Target, a WD40 repeat domain-containing protein from Actinomycetes: MNGRTMVVAVGADNALHRWDLTTQEPIGAPMTGHTDRIQTLGTATVAGRAIAVTGSDDATTRVWDLASGHQIGDPITGHHLQMVTETAGTPVAVTASEDGIRVWDLTLATR

Starting binder, a nanobody of 124 residues: DVQLVESGGGLVHPGGSLRLSCAASGRTVSDYAVGWFRQAPGKDREFVAAIGWGSDITYYADSVQGRFTISRDNDKNSVYLQMNSLKPEDTAVYYCAALGGKYLSVSRSEYDYWGRGTQVTVSS

Computed backbone of the complex, before any changes:
Amino acid sequence: MNGRTMVVAVGADNALHRWDLTTQEPIGAPMTGHTDRIQTLGTATVAGRAIAVTGSDDATTRVWDLASGHQIGDPITGHHLQMVTETAGTPVAVTASEDGIRVWDLTLATR
Amino acid sequence: DVQLVESGGGLVHPGGSLRLSCAASGRTVSDYAVGWFRQAPGKDREFVAAIGWGSDITYYADSVQGRFTISRDNDKNSVYLQMNSLKPEDTAVYYCAALGGKYLSVSRSEYDYWGRGTQVTVSS
């Protein structure tokens, strides 16, 4: 973020919260959509855009634009977020289901 | 509606190299995540490597990481598996497979289209 240090945290309200670490003030509204506890959170930067990926007990994985606070695309249902990481320099989300492991290219999520 | 044909298998000594090819027809290979799987005698078909839809992300089984490289050539409508530092444990029939989702998968049950396989034998 341009001159801004942001912390992203999960609240008891099943929402994702953004804070400006320097000022210790909230940034915008809570990012809502999940209907149960958020268990897993990861972040990445894609083409200069800061994003978050959340996995919840509501059996969805969601992707968020941290600048706008809006969800990107539809929730991924039936898959549990394991981690956000990089493979060969490309940010990916790794999810699990009863059928196995999927690896999601996060650069496609922002298109 | 994509048809896949593997080639490039053969007999090689331990430590050697082979390059497998997966030629696609009917549809462009760039519309699919493509995976390589292998099946040794008496074993289940297991994941080897995959290359993703659109952006060419790659993912490898631990047993081949650092030795095998998957790549795509859209001009030839083909996917390749470069296999270096081959071991007797790599002996298997190798299959390429295609999946039409915006993700790659390590699970063979998620792949919709399969080739017929090519034999790789690593032996003295």

The site is mostly strand: target T87, T90, V92 and the run from I101 to D105, flanked by D99 in a loop and by T107 and L108 in a helix. The starting nanobody meets it with two loops. CDR2 touches target T87, T90, D105 and L108, while CDR3 lies along target D99 to W104 and pairs with its backbone.

Every structure and binding outcome here is predicted from a model, not measured. Numbering is sequential along each chain and follows no antibody scheme, and residues belong to the binder unless marked as the target's. Each mutant is compared with the parent sequence, the best design so far.

## Mutant 1: Y103N

What does Y103N do in CDR3?

Prediction: The mutant ranks worse. Y103 hydrogen-bonds to target R102 and rests against target R102 and W104. With asparagine, no reliable binding arrangement emerges, perhaps because a short amide cannot cover those broad side chains as a ring does.

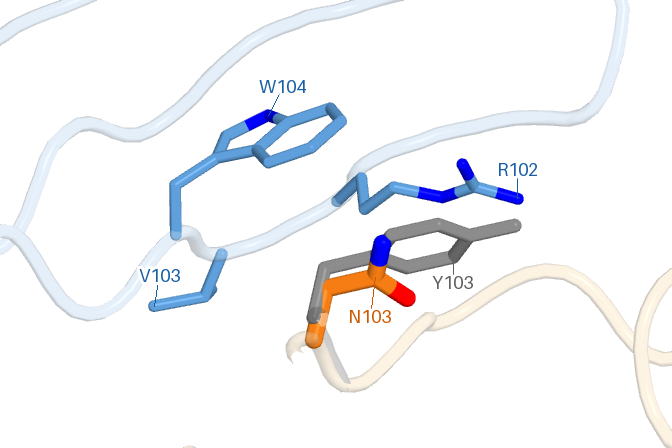
Y103N beside target R102, V103 and W104, with the old side chain in gray, the new one in orange and target residues in blue. Only one of the repeated predictions is pictured each time, with dashes for its possible hydrogen bonds; only those that persist from model to model count as bonds in the text.

## Mutant 2: W53S

How does W53S in CDR2 fare?

Prediction: It is computed to be favorable and enters the parent sequence. Tryptophan lies against target L108, whereas serine only grazes it. Reduced contact does not explain the gain, though the bulky indole is evidently dispensable in the model.

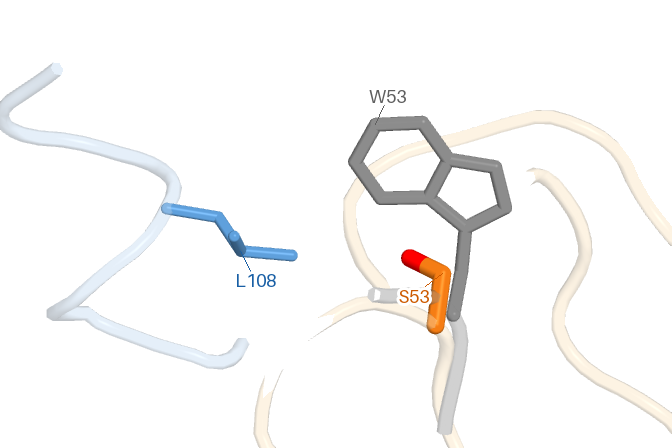
W53S beside target L108.

## Mutant 3: I57W

What follows from I57W in CDR2?

Prediction: This mutant ranks far worse. In the parent sequence, I57 nestles among target T87, T90, V92, V103 and D105. The tryptophan mutant cannot be placed with confidence, suggesting that this patch suits a compact, branched side chain better than a large ring.

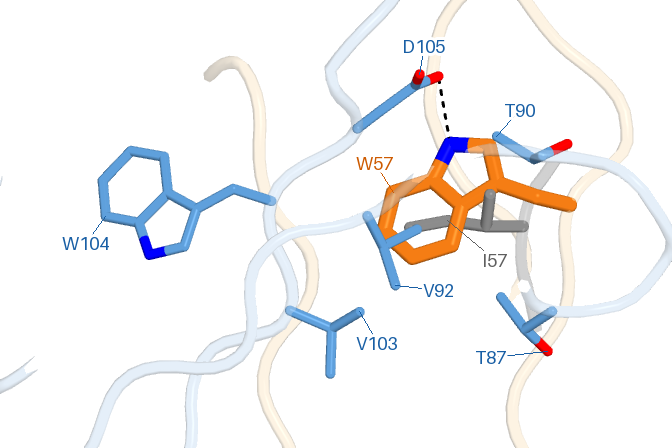
I57W with target T87, T90, V92 and V103 to D105.

## Mutant 4: L104R

How does L104R in CDR3 compare?

Prediction: It is computed to be strongly unfavorable. L104 shares a backbone hydrogen bond with target V103 and leans against it, while the arginine mutant finds no dependable fit. A long, positive side chain may be unwelcome on a strand that carries target R102.

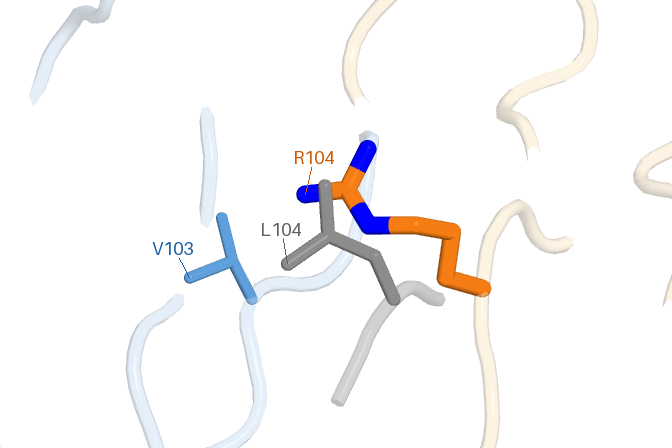
L104R beside target V103.

## Mutant 5: S105V

What is the effect of S105V in CDR3?

Prediction: The result ranks far worse. S105 only brushes target I101 and R102, yet valine leaves the complex poorly defined. Such light contacts do not explain the loss, although a branched side chain might disturb the loop's shape.

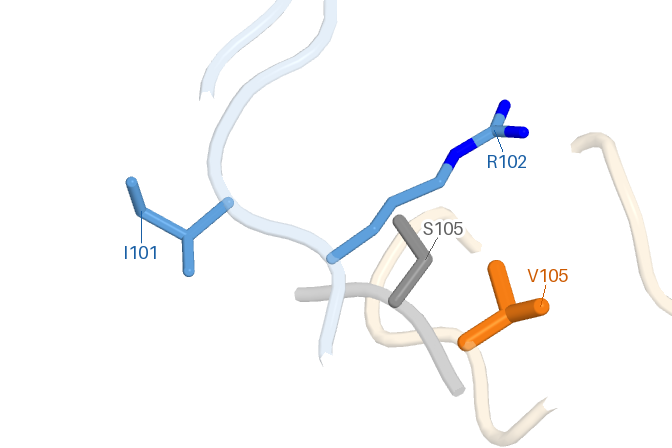
S105V beside target I101 and R102.

## Mutant 6: I57F

Where does I57F in CDR2 rank?

Prediction: It ranks worse than the parent sequence. Isoleucine's fit against target T87, T90, V92, V103 and D105 gives way to an uncertain placement. The penalty is smaller than with tryptophan, consistent with crowding that grows with ring size.

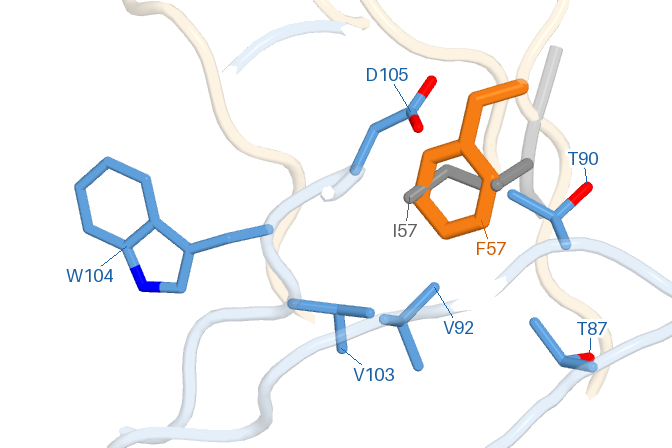
I57F with target T87, T90, V92 and V103 to D105.

## Mutant 7: S53N and I57G

What happens when CDR2 takes both S53N and I57G?

Prediction: The pair is computed to be strongly unfavorable. S53 has only a glancing contact with target L108, while I57 covers the patch around target V92, and the mutant has no trustworthy bound structure. Glycine probably leaves that patch bare, but neither substitution is tested alone.

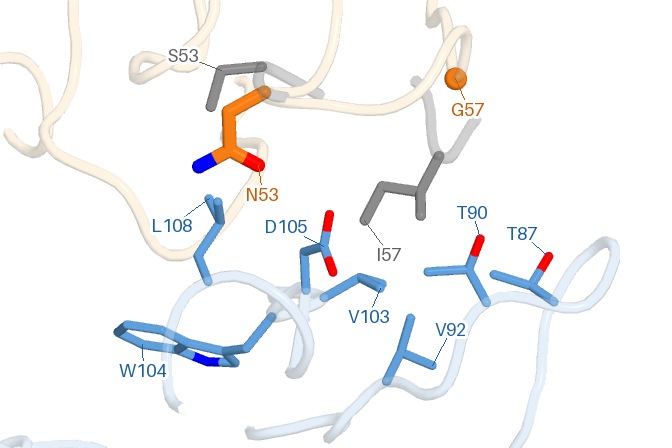
S53N and I57G with target residues including T87, T90, V92, V103 and L108.

## Mutant 8: S107G

What does S107G do in CDR3?

Prediction: The ranking is essentially unchanged, and the parent sequence keeps serine. S107 hydrogen-bonds to the backbone of target D99, which glycine scarcely reaches. That bond at the end of the site appears to contribute little.

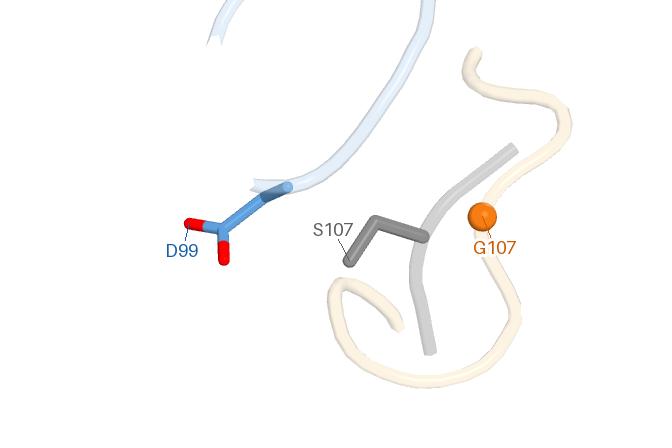
S107G beside target D99.

## Mutant 9: S53L and V106I

How do S53L in CDR2 and V106I in CDR3 fare together?

Prediction: They rank worse. L53 makes fuller contact with target L108 than serine does. I106 still touches target I101, but lacks valine's backbone hydrogen bond to it and the contact with target G100. These losses may outweigh the added hydrophobic contact, though the two effects cannot be separated.

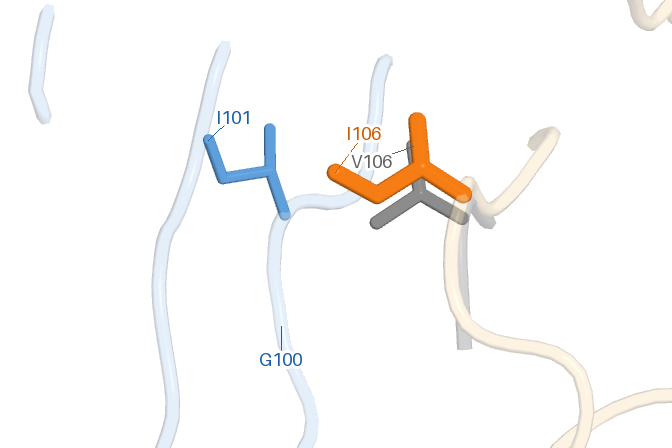
V106I beside target G100 and I101.

## Mutant 10: V106F and E110D

What comes of combining V106F and E110D in CDR3?

Prediction: The mutant ranks better, and both substitutions join the parent sequence. F106 retains the backbone bond and packing with target I101, though not the contact with target G100. The shorter D110 preserves the salt bridge to target R102.

In CDR2, Y59 gains a hydrogen bond to target T87 and settles against target T87 and V103, while I57 loses contact with target D105. The benefit may come from a small shift across the interface, and neither substitution can claim it alone.

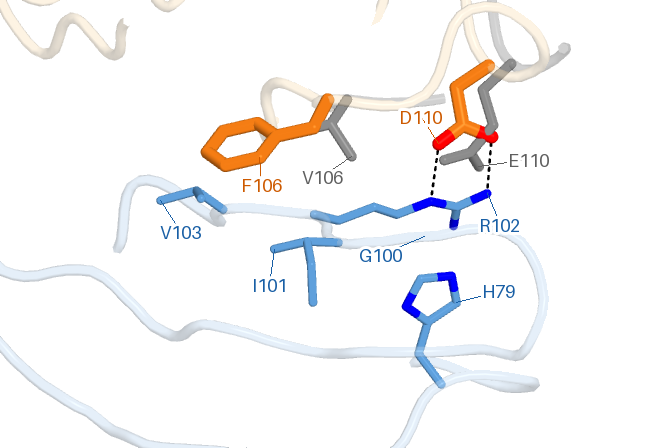
V106F and E110D with target H79 and G100 to V103.

## Mutant 11: L99N

How does the design respond to L99N in CDR3?

Prediction: The substitution is computed to be strongly unfavorable. Neither leucine nor asparagine touches the target consistently, but F106 loses its backbone bond with target I101. L99 may support the loop from within, a hydrophobic role that a polar amide would fill poorly.

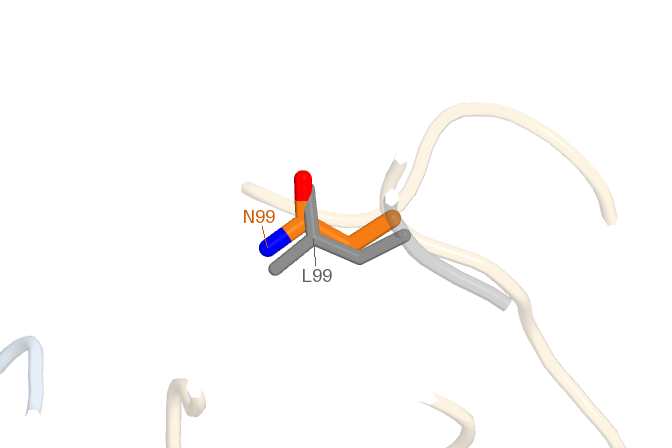
L99N, with no target residue near enough to draw.

## Mutant 12: Y103K

Where does Y103K in CDR3 rank?

Prediction: It ranks far worse. Tyrosine lies against target R102 and W104, whereas the lysine mutant has no convincing placement. Lysine removes the aromatic face and adds a positive charge that target R102 would probably repel.

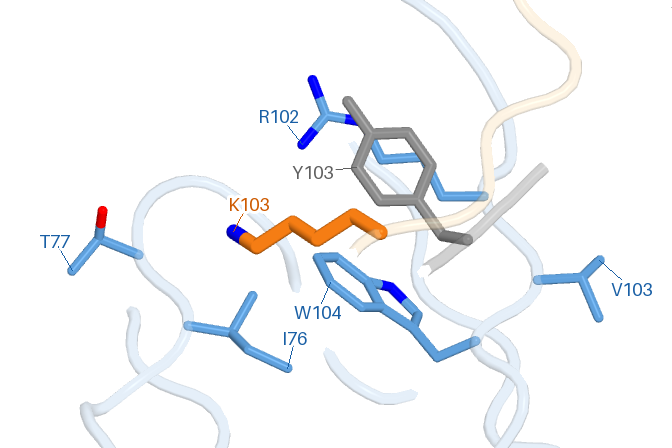
Y103K laid onto the parent's pose, with target I76, T77 and R102 to W104.

## Mutant 13: T58P

What is the effect of T58P in CDR2?

Prediction: The mutant ranks far worse. T58 only skims target T87, and proline makes no lasting contact. Neighboring Y59 loses its hydrogen bond to target T87, although F106 gains contact with target V103. Proline restricts the backbone and lacks an amide hydrogen, so it may distort this part of CDR2.

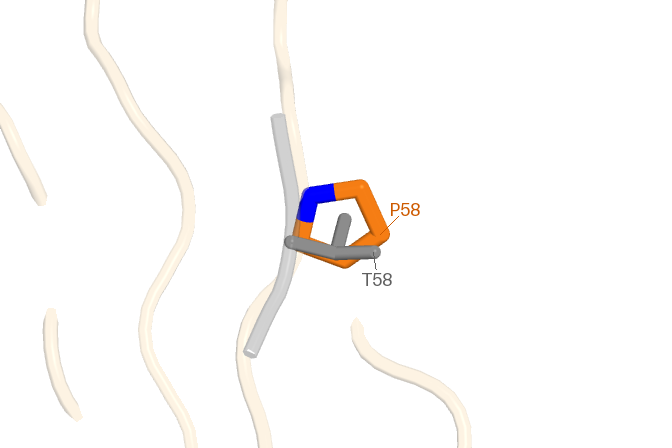
T58P, with no target residue near enough to draw.

## Mutant 14: S105A and S107D

What do S105A and S107D do together in CDR3?

Prediction: They are computed to be strongly unfavorable. In this parent sequence, S105 and S107 hydrogen-bond to the backbone of target I101 and D99, respectively. Alanine has no hydroxyl and hardly meets target I101, while aspartate makes no stable contact.

F106 also loses its backbone bond to target I101, and L104 its packing with target V103. New contacts, Y103 with target R102 and F106 with target V103, apparently do not compensate. Since glycine is tolerated at 107, losing that serine's bond alone is an unlikely explanation.

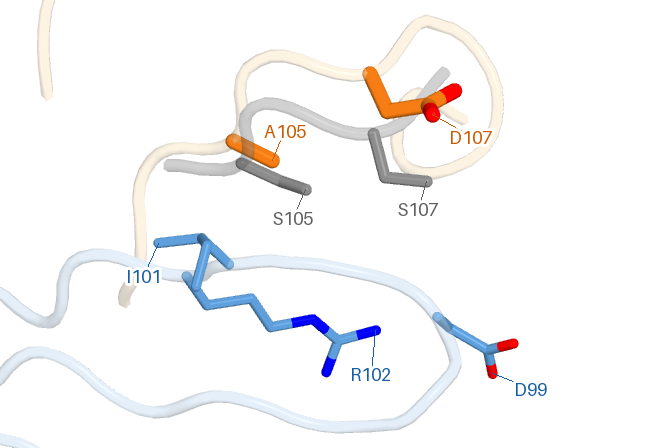
S105A and S107D with target D99, I101 and R102.

## Mutant 15: Y103F and L104V

How does the CDR3 pair Y103F and L104V compare?

Prediction: It ranks worse. F103 keeps the ring contacts with target R102 and W104. V104 keeps the backbone bond to target V103 but loses leucine's packing there. Also gone are the hydrogen bonds from Y59 to target T87 and F106 to target I101, and K102's contact with target L108. Conservative substitutions seem able to loosen distant contacts, though which one is responsible is unresolved.

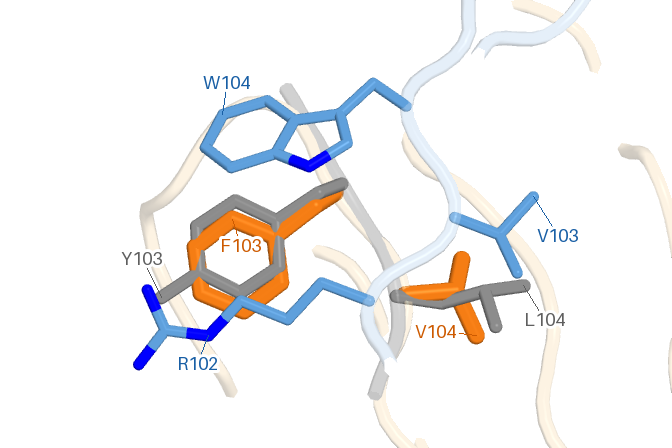
Y103F and L104V with target R102, V103 and W104.

## Mutant 16: Y59I

What follows from Y59I in CDR2?

Prediction: It is computed to be unfavorable. Y59 hydrogen-bonds to target T87 and rests on target T87 and V103, while isoleucine merely brushes the latter. I57 regains contact with target D105, but K102 loses a backbone bond to that residue and L104 its packing with target V103. Tyrosine's reach and hydroxyl probably suit this partly polar patch better.

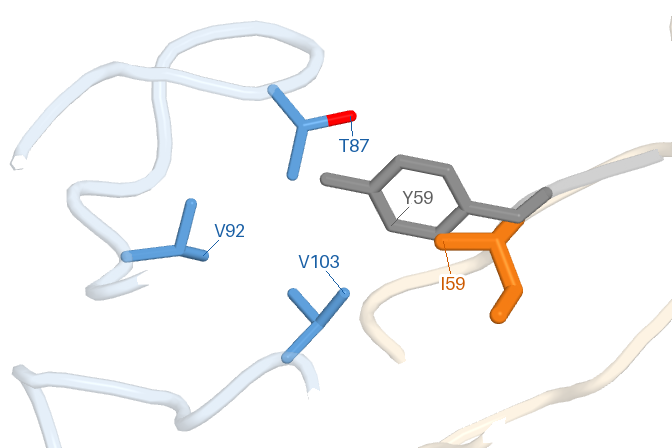
Y59I with target T87, V92 and V103.

## Mutant 17: S55F and L104G

What happens with S55F in CDR2 and L104G in CDR3?

Prediction: The combination ranks far worse. S55 hydrogen-bonds to target D105 and L104 pairs with target V103, but the mutant cannot be reliably positioned. Phenylalanine cannot supply serine's bond, and glycine may make CDR3 too flexible. Either could account for the decline.

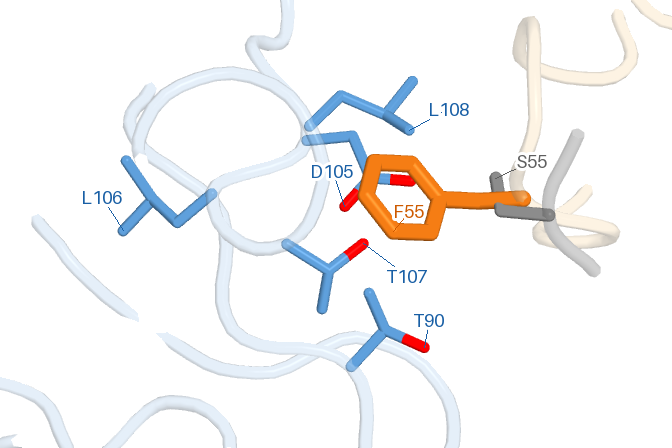
S55F laid onto the parent's pose, with target T90 and D105 to L108.

## Mutant 18: S53R and L104D

What happens with S53R in CDR2 and L104D in CDR3?

Prediction: The pair is computed to be favorable, and the parent sequence takes both. Where serine only grazes target D105 and L108, R53 lies against target L108. D104 gives up leucine's packing but holds the backbone bond to target V103.

Y103 gains a hydrogen bond to target R102, while Y59 lets go of target T87 and K102 loses its backbone bond to target D105. The new charges may complement target D105 and R102, but neither forms a modeled salt bridge, and their separate contributions are unknown.

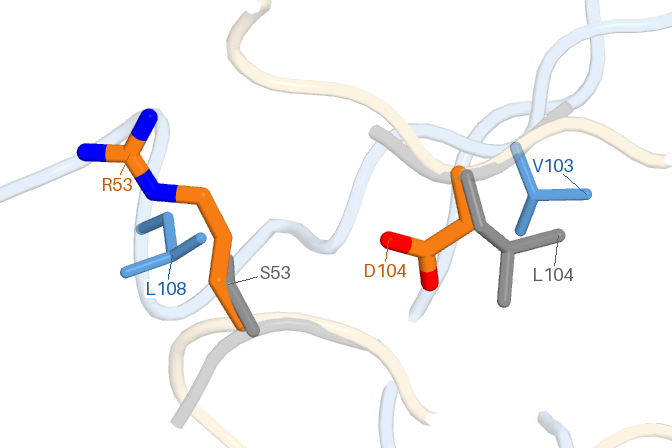
S53R and L104D with target V103 and L108.

## Mutant 19: Y103R and S105D

How do Y103R and S105D in CDR3 fare?

Prediction: They rank far worse. Y103 bonds to target R102 and covers it and target W104, while S105 lightly touches target I101. No credible complex emerges for the mutant. Losing the ring and adding positive charge echoes Y103K, though S105D may contribute too.

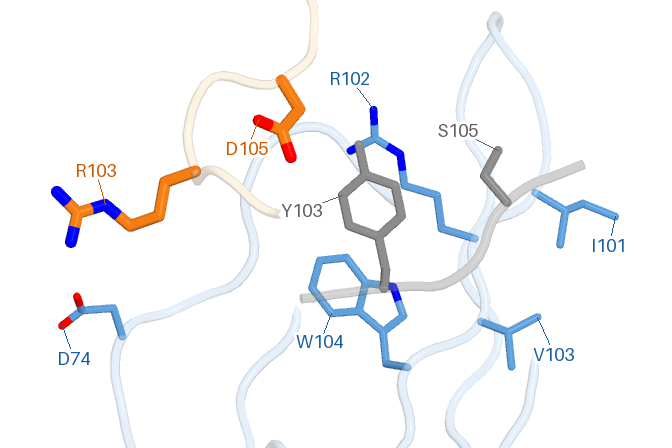
Y103R and S105D laid onto the parent's pose, with target D74 and I101 to W104.

## What the predictions favor

The best design overall is mutant 18: DVQLVESGGGLVHPGGSLRLSCAASGRTVSDYAVGWFRQAPGKDREFVAAIGRGSDITYYADSVQGRFTISRDNDKNSVYLQMNSLKPEDTAVYYCAALGGKYDSFSRSDYDYWGRGTQVTVSS

Relative to the start, it carries W53R (by way of serine), L104D, V106F and E110D. It ranks far better than the starting nanobody, and its interface is predicted with moderate confidence.

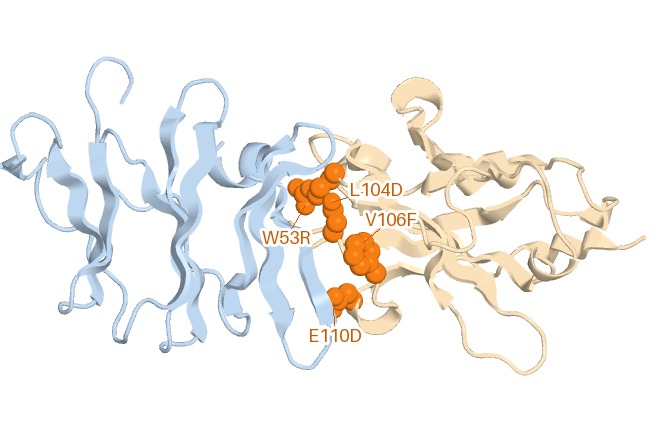
The final complex, with the target in pale blue, the binder in pale orange and side chains that differ from the start as orange spheres.

In CDR3, the predictions favor an aromatic Y103 against target R102 and W104, a backbone bond from position 104 to target V103, and an acid at 110 paired with target R102. Position 104 need not be hydrophobic, since aspartate serves alongside R53. F106 is favored together with D110, although it is not among the final design's main contacts.

In CDR2, they favor a compact, hydrophobic I57 against target T87 and T90, and tyrosine at 59 against target V103. The small, polar S55 hydrogen-bonds to target D105 and T107, though it is never varied alone. Position 53, beside target L108, is more permissive, with both serine and arginine appearing in improved designs.

The predictions argue against rings at 57, proline at 58, isoleucine at 59, loss of the ring at 103, and positive charge at 103 or 104. They also favor keeping L99 and S105, which touch the target little or not at all in the final design but may hold CDR3 in shape along the target's strand.